# Editing a nanobody against 6-carboxy-5,6,7,8-tetrahydropterin synthase

The target, 6-carboxy-5,6,7,8-tetrahydropterin synthase: MYELSVKDHFDAAHFLRGYPGECAKLHGHTWDVEVTVEGETLDGIDILYDFKLLKADLSAVLEPLDHAFLNDVPPFDVLSPTAENMARVVYEALEARVDKVVRVKEVTVWESPIARITYRR

The starting nanobody, numbered sequentially along the chain: QVQLQESGGGLVQAGGSLRLSCAASERNIIFDTMGWYRQAPGKEREFVATIDFLRITNYADSVKGRFTISRDNAKNTVYLQMNSLKPEDTAVYYCAASTGRRGGEPDYWGQGTQVTVSS

This is the structural model for those sequences.
Amino acid sequence: MYELSVKDHFDAAHFLRGYPGECAKLHGHTWDVEVTVEGETLDGIDILYDFKLLKADLSAVLEPLDHAFLNDVPPFDVLSPTAENMARVVYEALEARVDKVVRVKEVTVWESPIARITYRR
Amino acid sequence: QVQLQESGGGLVQAGGSLRLSCAASERNIIFDTMGWYRQAPGKEREFVATIDFLRITNYADSVKGRFTISRDNAKNTVYLQMNSLKPEDTAVYYCAASTGRRGGEPDYWGQGTQVTVSS
């Protein structure tokens, strides 16, 4: 079993509905995101998956979120834009884009430099 | 498990409009790809439209520009607005839900609602 991971980031504004404290107020921050794909089979040049293709898919998923007000971007018009929900949203979007020769294993989103949330199916 | 119930079907004249609703229950459909399919008598069920959890839509060529799929996640409901209806649109319309993956066969189906377009 092999794993390939790539990282990217985006900047966005949001607020958490119903949360007590500072996160209930509109604020912006950088969201760091990592995706890991996995597979057992290498291709004809002995690679699991092209990391440039995976990075491009991740960047494409993050582009609509970058410089956005997340509370207006589906599905965050219904879901609170928490790191937990963000990890799942990115996971589901990548699963639809990434070539089926590999499986999306997990997505990790950093709430801060010291705290992260990982979503796996 | 999700349960899907279609409504809004009926008889309409050619050139008319109709709006189908699909109410989902037992769980929310926020992350599902939702779709409409139709089956005319003696024919195979065919794809009409899908809308994913990001509200990205896809349509069969035969309905582009006339039909609009939408979703209201707060009401757990999907809609199909059908305009400029033609007799060829006569069919039973089915709502369907797919978990996770685009392009796969739907996992759950509604009971269907009859749409009849008279000339």
């Amino acid at each position: 079993m092999y794993e390939l991971s790539v990282k990217d980031h985006f900047d966005a504004a949001h607020f958490l509905r119903g949360y007590p404290g500072e996160c209930a107020k509109l604020h912006g921050h950088t969201w760091d995101v990592e995706v890991t794909v996995e597979g057992e089979t290498l291709d004809g040049i002995d690679i699991l998956y092209d990391f440039k293709l995976l990075k491009a898919d991740l960047s494409a998923v993050l582009e609509p979120l970058d410089h956005a007000f997340l509370n207006d971007v589906p599905p965050f018009d219904v879901l609170s834009p928490t790191a937990e929900n963000m990890a799942r949203v990115v996971y589901e979007a990548l699963e639809a884009r990434v070539d089926k020769v590999v499986r999306v294993k997990e997505v990790t989103v950093w709430e801060s430099p010291i705290a992260r949330i990982t979503y796996r199916r | 498990q999700v349960q899907l119930q279609e409504s809004g079907g009926g008889l309409v004249q050619a050139g008319g409009s109709l709006r189908l609703s699909c109410a989902a229950s037992e769980r929310n459909i926020i992350f599902d790809t939702m779709g409409w399919y139709r089956q005319a008598p003696g024919k195979e069920r065919e794809f009409v439209a899908t809308i994913d959890f990001l509200r990205i839509t896809n349509y069969a060529d035969s309905v582009k520009g006339r039909f609009t799929i939408s979703r209201d996640n707060a009401k757990n409901t999907v809609y199909l607005q059908m305009n400029s209806l033609k007799p060829e649109d006569t069919a039973v319309y089915y709502c369907a839900a797919s978990t996770g993956r685009r392009g796969g066969e739907p996992d759950y189906w509604g009971q269907g609602t009859q749409v009849t377009v008279s000339s």

Every structure and every verdict on binding here came from prediction, not measurement.

## The nanobody's three CDR loops

The first mutant combined L54E in CDR2 with G100Y in CDR3. L54 had grazed target P74, P75 and A93, and G100 had grazed target E95 and R121. The result was a predicted loss, with no reliable binding pose. A charge near nonpolar residues or a ring replacing glycine could each have been responsible.

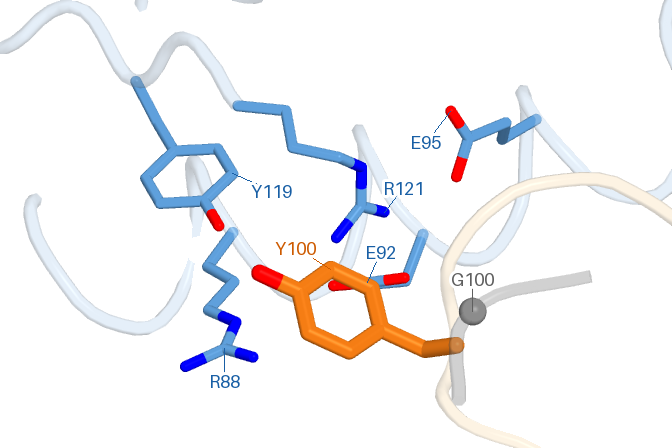
G100Y laid onto the earlier pose near target E95 and R121, with the old side chain gray, the new one orange and target residues blue. Here and below, any dashes link polar atoms that lie close in one sampled model; only those that persist from model to model count as bonds in the text.

Next came N28S in CDR1 with R55G in CDR2. N28 had no lasting contact, while R55 lay against target P74 and formed a salt bridge with target D77. This brought a predicted loss and an uncertain pose. Removing the salt bridge may have hurt in this setting, though the edits were not separated.

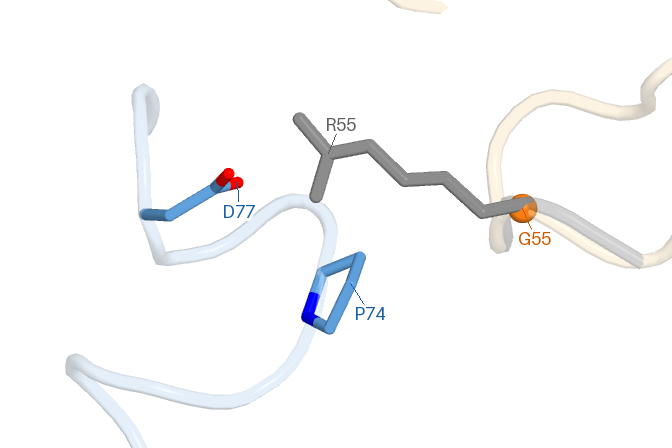
R55G overlaid on the earlier pose beside target P74 and D77.

F31Q and R55N replaced that same arginine and a CDR1 ring nestled among target L79, R88, V89 and E92. A predicted loss followed, and the nanobody could not be placed reliably. Polar amides probably supplied neither the ring's broad nonpolar face nor the arginine's charge pairing.

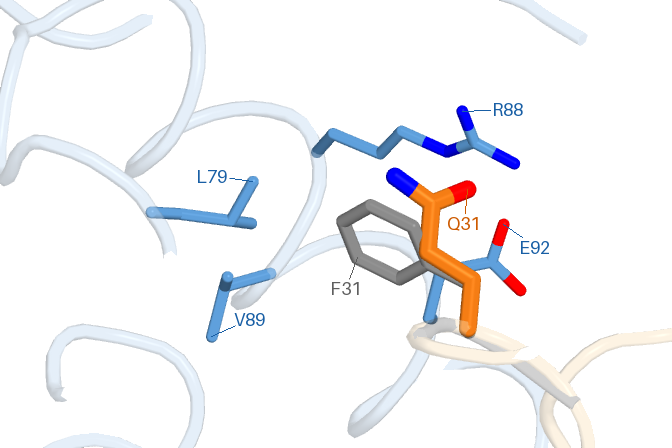
F31Q overlaid on the earlier pose among target L79, R88, V89 and E92.

L54F, on its own, enlarged the leucine that skimmed target P74, P75 and A93. It gave a predicted loss and no dependable pose. With CDR2 in its starting arrangement, there may have been no suitable space for another ring.

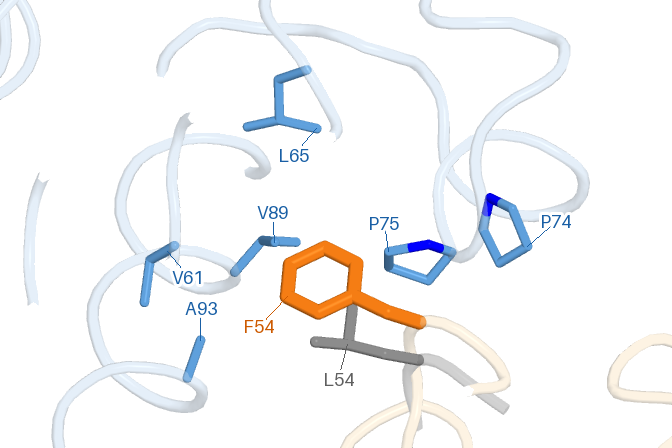
L54F with target V61, L65, P74, P75, V89 and A93.

I30Y and F31E changed adjacent CDR1 residues: I30 rested on target V78 and L79, and F31 on target L79, R88, V89 and E92. The pair produced a predicted loss, leaving the pose unresolved. Glutamate plausibly gave up nonpolar packing and repelled target E92, although the bulkier tyrosine could also have contributed.

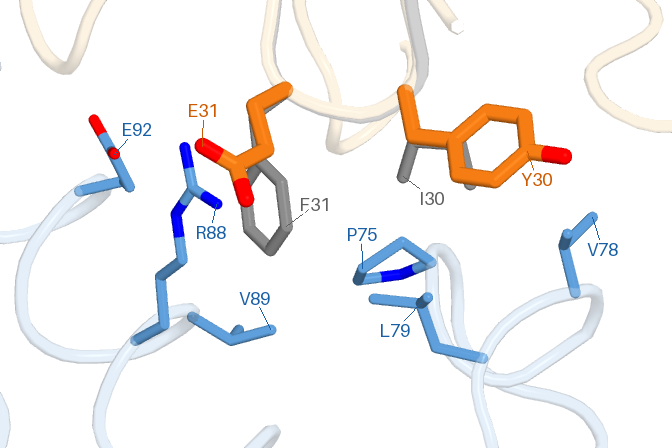
I30Y and F31E overlaid on the earlier pose near target V78, L79, R88, V89 and E92.

I30R put a long, charged side chain where isoleucine had met target V78 and L79. The outcome was a predicted loss without a trustworthy pose. Those hydrocarbon side chains likely offered arginine little compensation for shedding water.

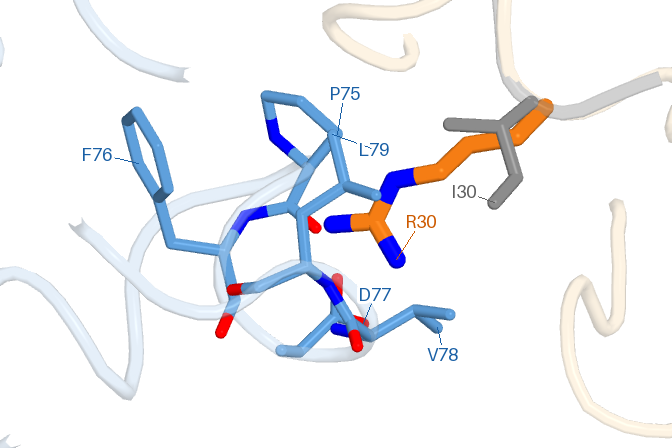
I30R overlaid on the earlier pose beside target D77, V78 and L79.

## CDR2 and the target's helices

F53W expanded the ring that sat against target P75, V89, E92 and A93. This was a predicted loss, and no clear pose emerged. Tryptophan was probably too large for the site.

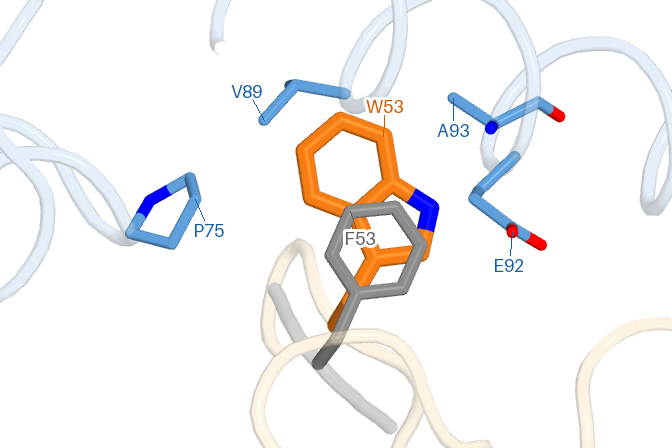
F53W with target P75, V89, E92 and A93.

F53Y added a hydroxyl to that same ring, while R101K replaced a CDR3 arginine that leaned on target E95 and paired with its charge. Together they gave a predicted loss and no settled pose. The hydroxyl may have been awkward to bury, or lysine may have lacked arginine's reach. The starting design was still the current lead.

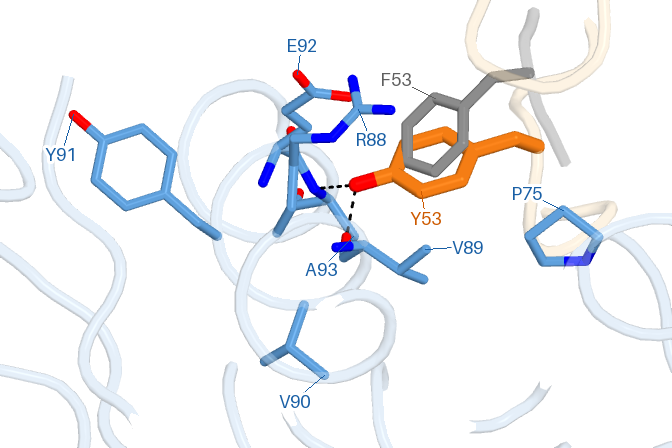
F53Y with target P75, V89, E92, A93 and their neighbors.

F53L and R55G shrank the ring on target P75, V89, E92 and A93 and removed the side chain touching target P74 and D77. This mutant brought a predicted gain and became the current lead. The pose shifted: L53 sat on target V89 and A93, and G55 only brushed target P74. Binder L54 reached target V61, binder I56 met target P64, and framework N73 hydrogen-bonded to target D77, while binder R101 stopped packing against target E95. Less bulk apparently let CDR2 settle onto more nonpolar surface. Neither edit was tried alone, but R55G had now appeared in both a predicted loss and a predicted gain, so the salt bridge was not always required.

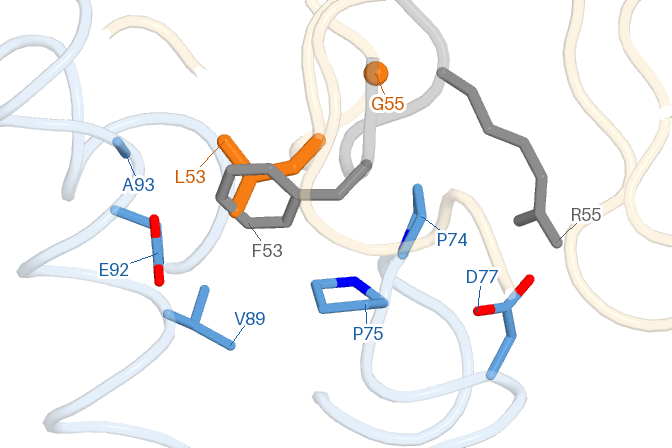
F53L and R55G with target P74, D77, V89 and A93.

L54W was made on this new background, where the leucine contacted target V61, L65 and V89. A large predicted loss resulted, with no credible pose. The fused rings presumably overfilled this hydrophobic patch.

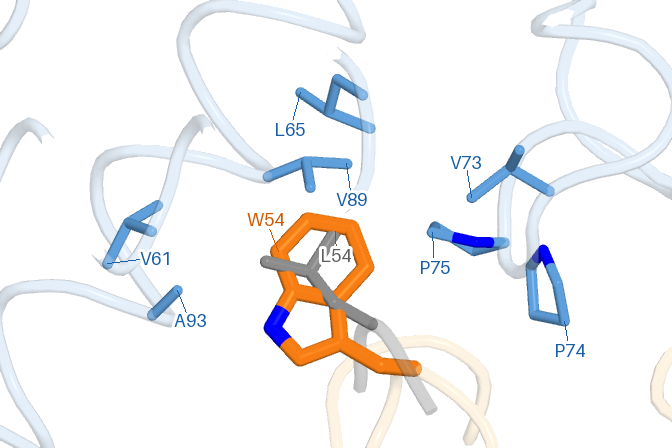
L54W near target V61, L65, V89 and A93.

L54F gave the same leucine's place, against target V61, L65 and V89, to a single ring. It yielded a predicted gain and was carried forward. F54 kept those partners and added target P64 and A93, while binder L53 let go of target V89. Phenylalanine seemed to fill the patch better than leucine without tryptophan's excess bulk. The identical edit had been a predicted loss in the starting design, which suggests it depended on the rearranged CDR2.

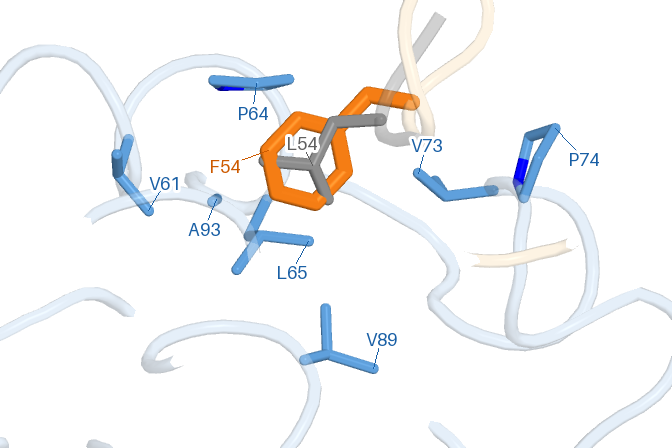
L54F among target V61, P64, L65, V89 and A93.

## CDR3 and the target loop around K100

G100V and R102E altered two binder residues near target K100: G100 hydrogen-bonded to it through the backbone, and R102 touched it lightly. The mutant showed a predicted loss. E102 packed against that lysine and binder R101 returned to target E95, but V100 only grazed the lysine. The missing hydrogen bond, or an acid placed near target E95 and D99, may have outweighed the added packing.

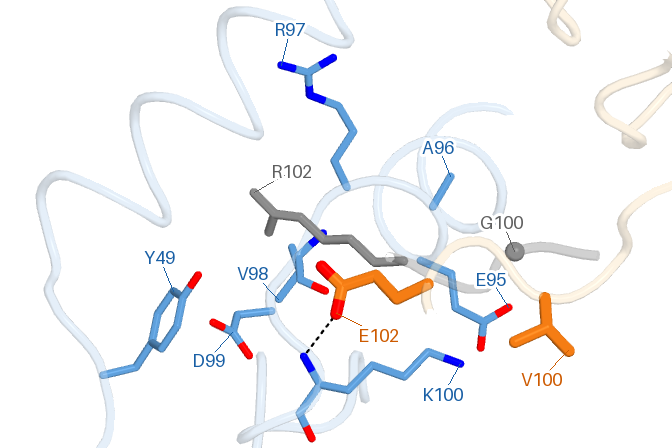
G100V and R102E near target E95, A96, D99 and K100.

G104D changed a glycine with no persistent target contact. Predicted binding was essentially unchanged, so the current lead stayed. D104 found no partner either. Binder R101 gained packing against target E95 and K100 and a hydrogen bond to the latter's backbone, while binder G100 lost its bond to that lysine. These changes may have roughly canceled.

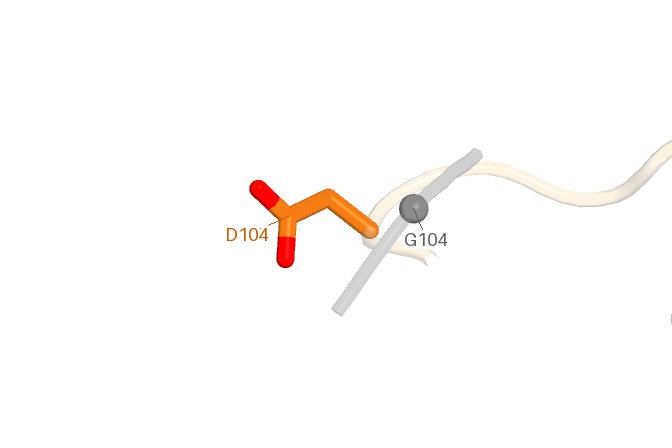
G104D, with no target residue near enough to be drawn.

G103S and G104D together replaced neighboring glycines, neither in steady contact with the target. A predicted gain made this the current lead. S103 merely skimmed target K100, and D104 remained free. Binder R101 now lay against target E95 and hydrogen-bonded to the backbones of target K100 and V102, while binder G100 lost its bond. Since G104D alone had been neutral, serine appeared to make the difference, at least alongside D104, perhaps by restricting the loop to a shape that positioned R101.

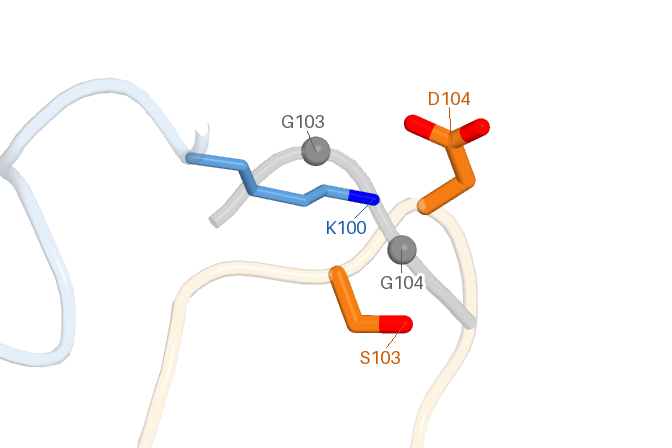
G103S and G104D with target K100.

G100R and S103T followed. Binder G100 had been just touching target E95 and A96, and S103 had skimmed target K100. The predicted loss was large. Neither new residue held a steady contact, and losing such light touches hardly explains the size of the effect. A distorted loop is one possibility.

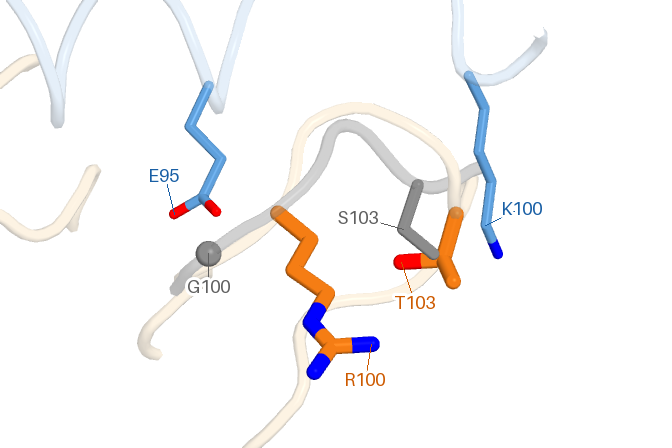
G100R and S103T with target E95 and K100.

F31Y and S103Y put tyrosines in place of the ring on target L79, R88, V89 and E92 and the serine beside target K100. This came out as a predicted loss. Y31 kept the same partners, binder I30 gained target P75, and Y103 packed against target K100 while hydrogen-bonding to its backbone and to target D99. However, binder R101 lost its bonds to the backbones of target K100 and V102, and binder R102 lost its backbone bond to target E95. The new contacts may have displaced more useful ones, though a cost from Y31's hydroxyl could not be excluded.

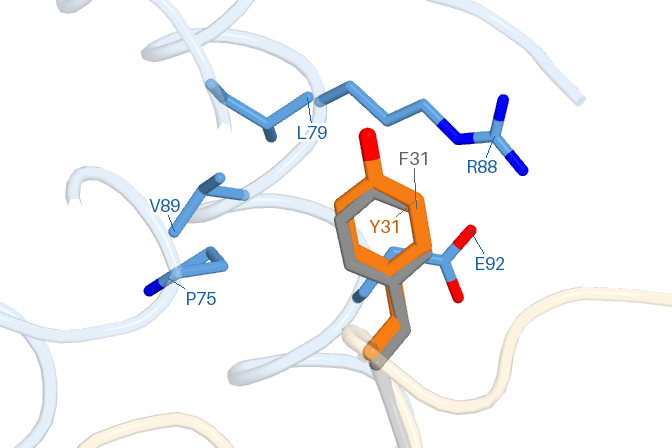
F31Y among target P75, L79, R88, V89 and E92.

## CDR2 around target P64 and A93

F54L restored leucine where the ring had spanned target V61, P64, L65, V89 and A93. The reversal led to a predicted loss. L54 reached only target V61, L65 and V89, although binder I30 picked up target V78 and binder L53 picked up target V89 and E92. That extra packing apparently could not replace the ring's wider coverage.

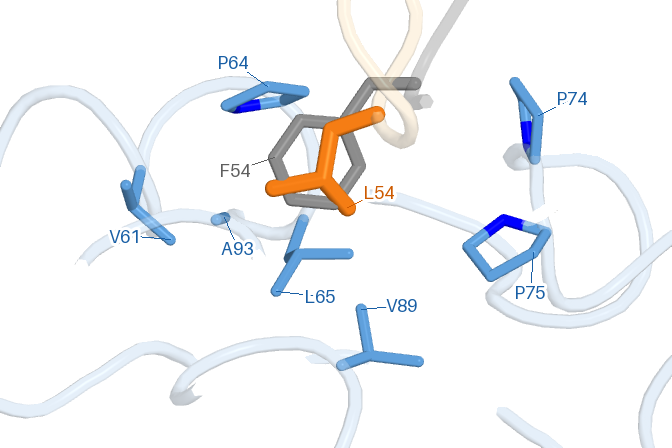
F54L with target V61, P64, L65, V89 and A93.

L53A and I56A trimmed the side chains resting on target A93 and P64, respectively. They caused a large predicted loss, and the pose became indeterminate. Methyl groups were probably too short to maintain the packing around binder F54, though each edit's share was unknown.

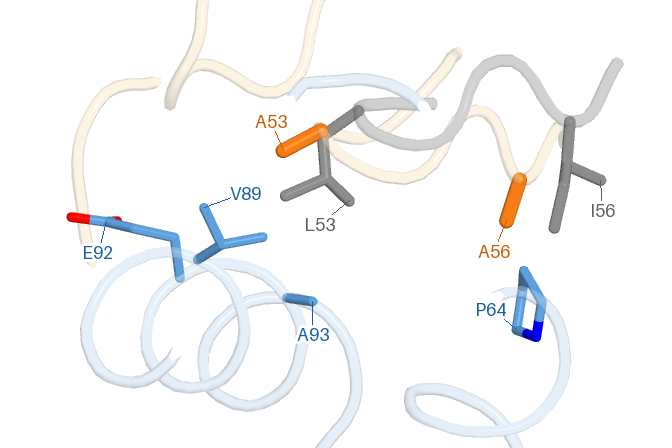
L53A and I56A with target P64, V89, E92 and A93.

## The whole interface

The best design carried F53L, L54F, R55G, G103S and G104D. It showed a large predicted gain over the start, and its interface was modeled with confidence.

Its sequence: QVQLQESGGGLVQAGGSLRLSCAASERNIIFDTMGWYRQAPGKEREFVATIDLFGITNYADSVKGRFTISRDNAKNTVYLQMNSLKPEDTAVYYCAASTGRRSDEPDYWGQGTQVTVSS

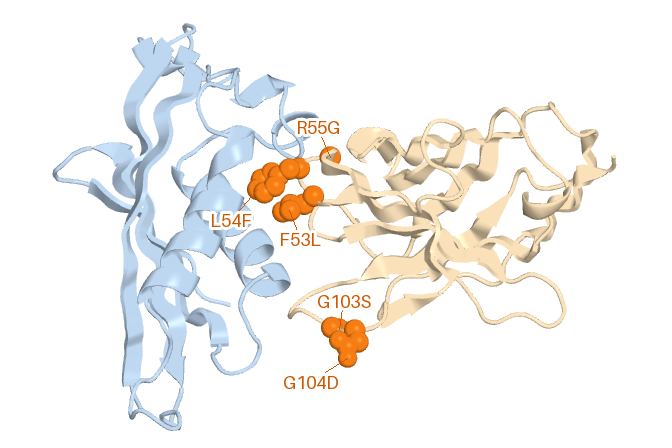
The final complex, with the target pale blue, the binder pale orange and side chains that differ from the start as orange spheres.

The predictions favored a hydrophobic CDR2 of carefully matched size: L53 on target A93, F54 across target V61, P64, L65, V89 and A93, and I56 on target P64. Phenylalanine at 54 helped only once L53 and G55 were present. In CDR1, they favored nonpolar I30 on target L79 and aromatic F31 on target L79, R88, V89 and E92.

Polar contacts completed the modeled interface. Framework N73 hydrogen-bonded to target D77, and binder R101 to the backbones of target K100 and V102. Binder R102 bonded to the backbones of target E95 and R97 and formed a salt bridge with target D99. Binder S103 and D104 seemed to support this loop indirectly.

The predictions disfavored tryptophan at binder positions 53 or 54 and arginine at 30. On the less specific evidence of paired edits, they also disfavored polar replacements at 31, alanines at 53 and 56, larger residues at 100, an acid at 102, and threonine or tyrosine at 103.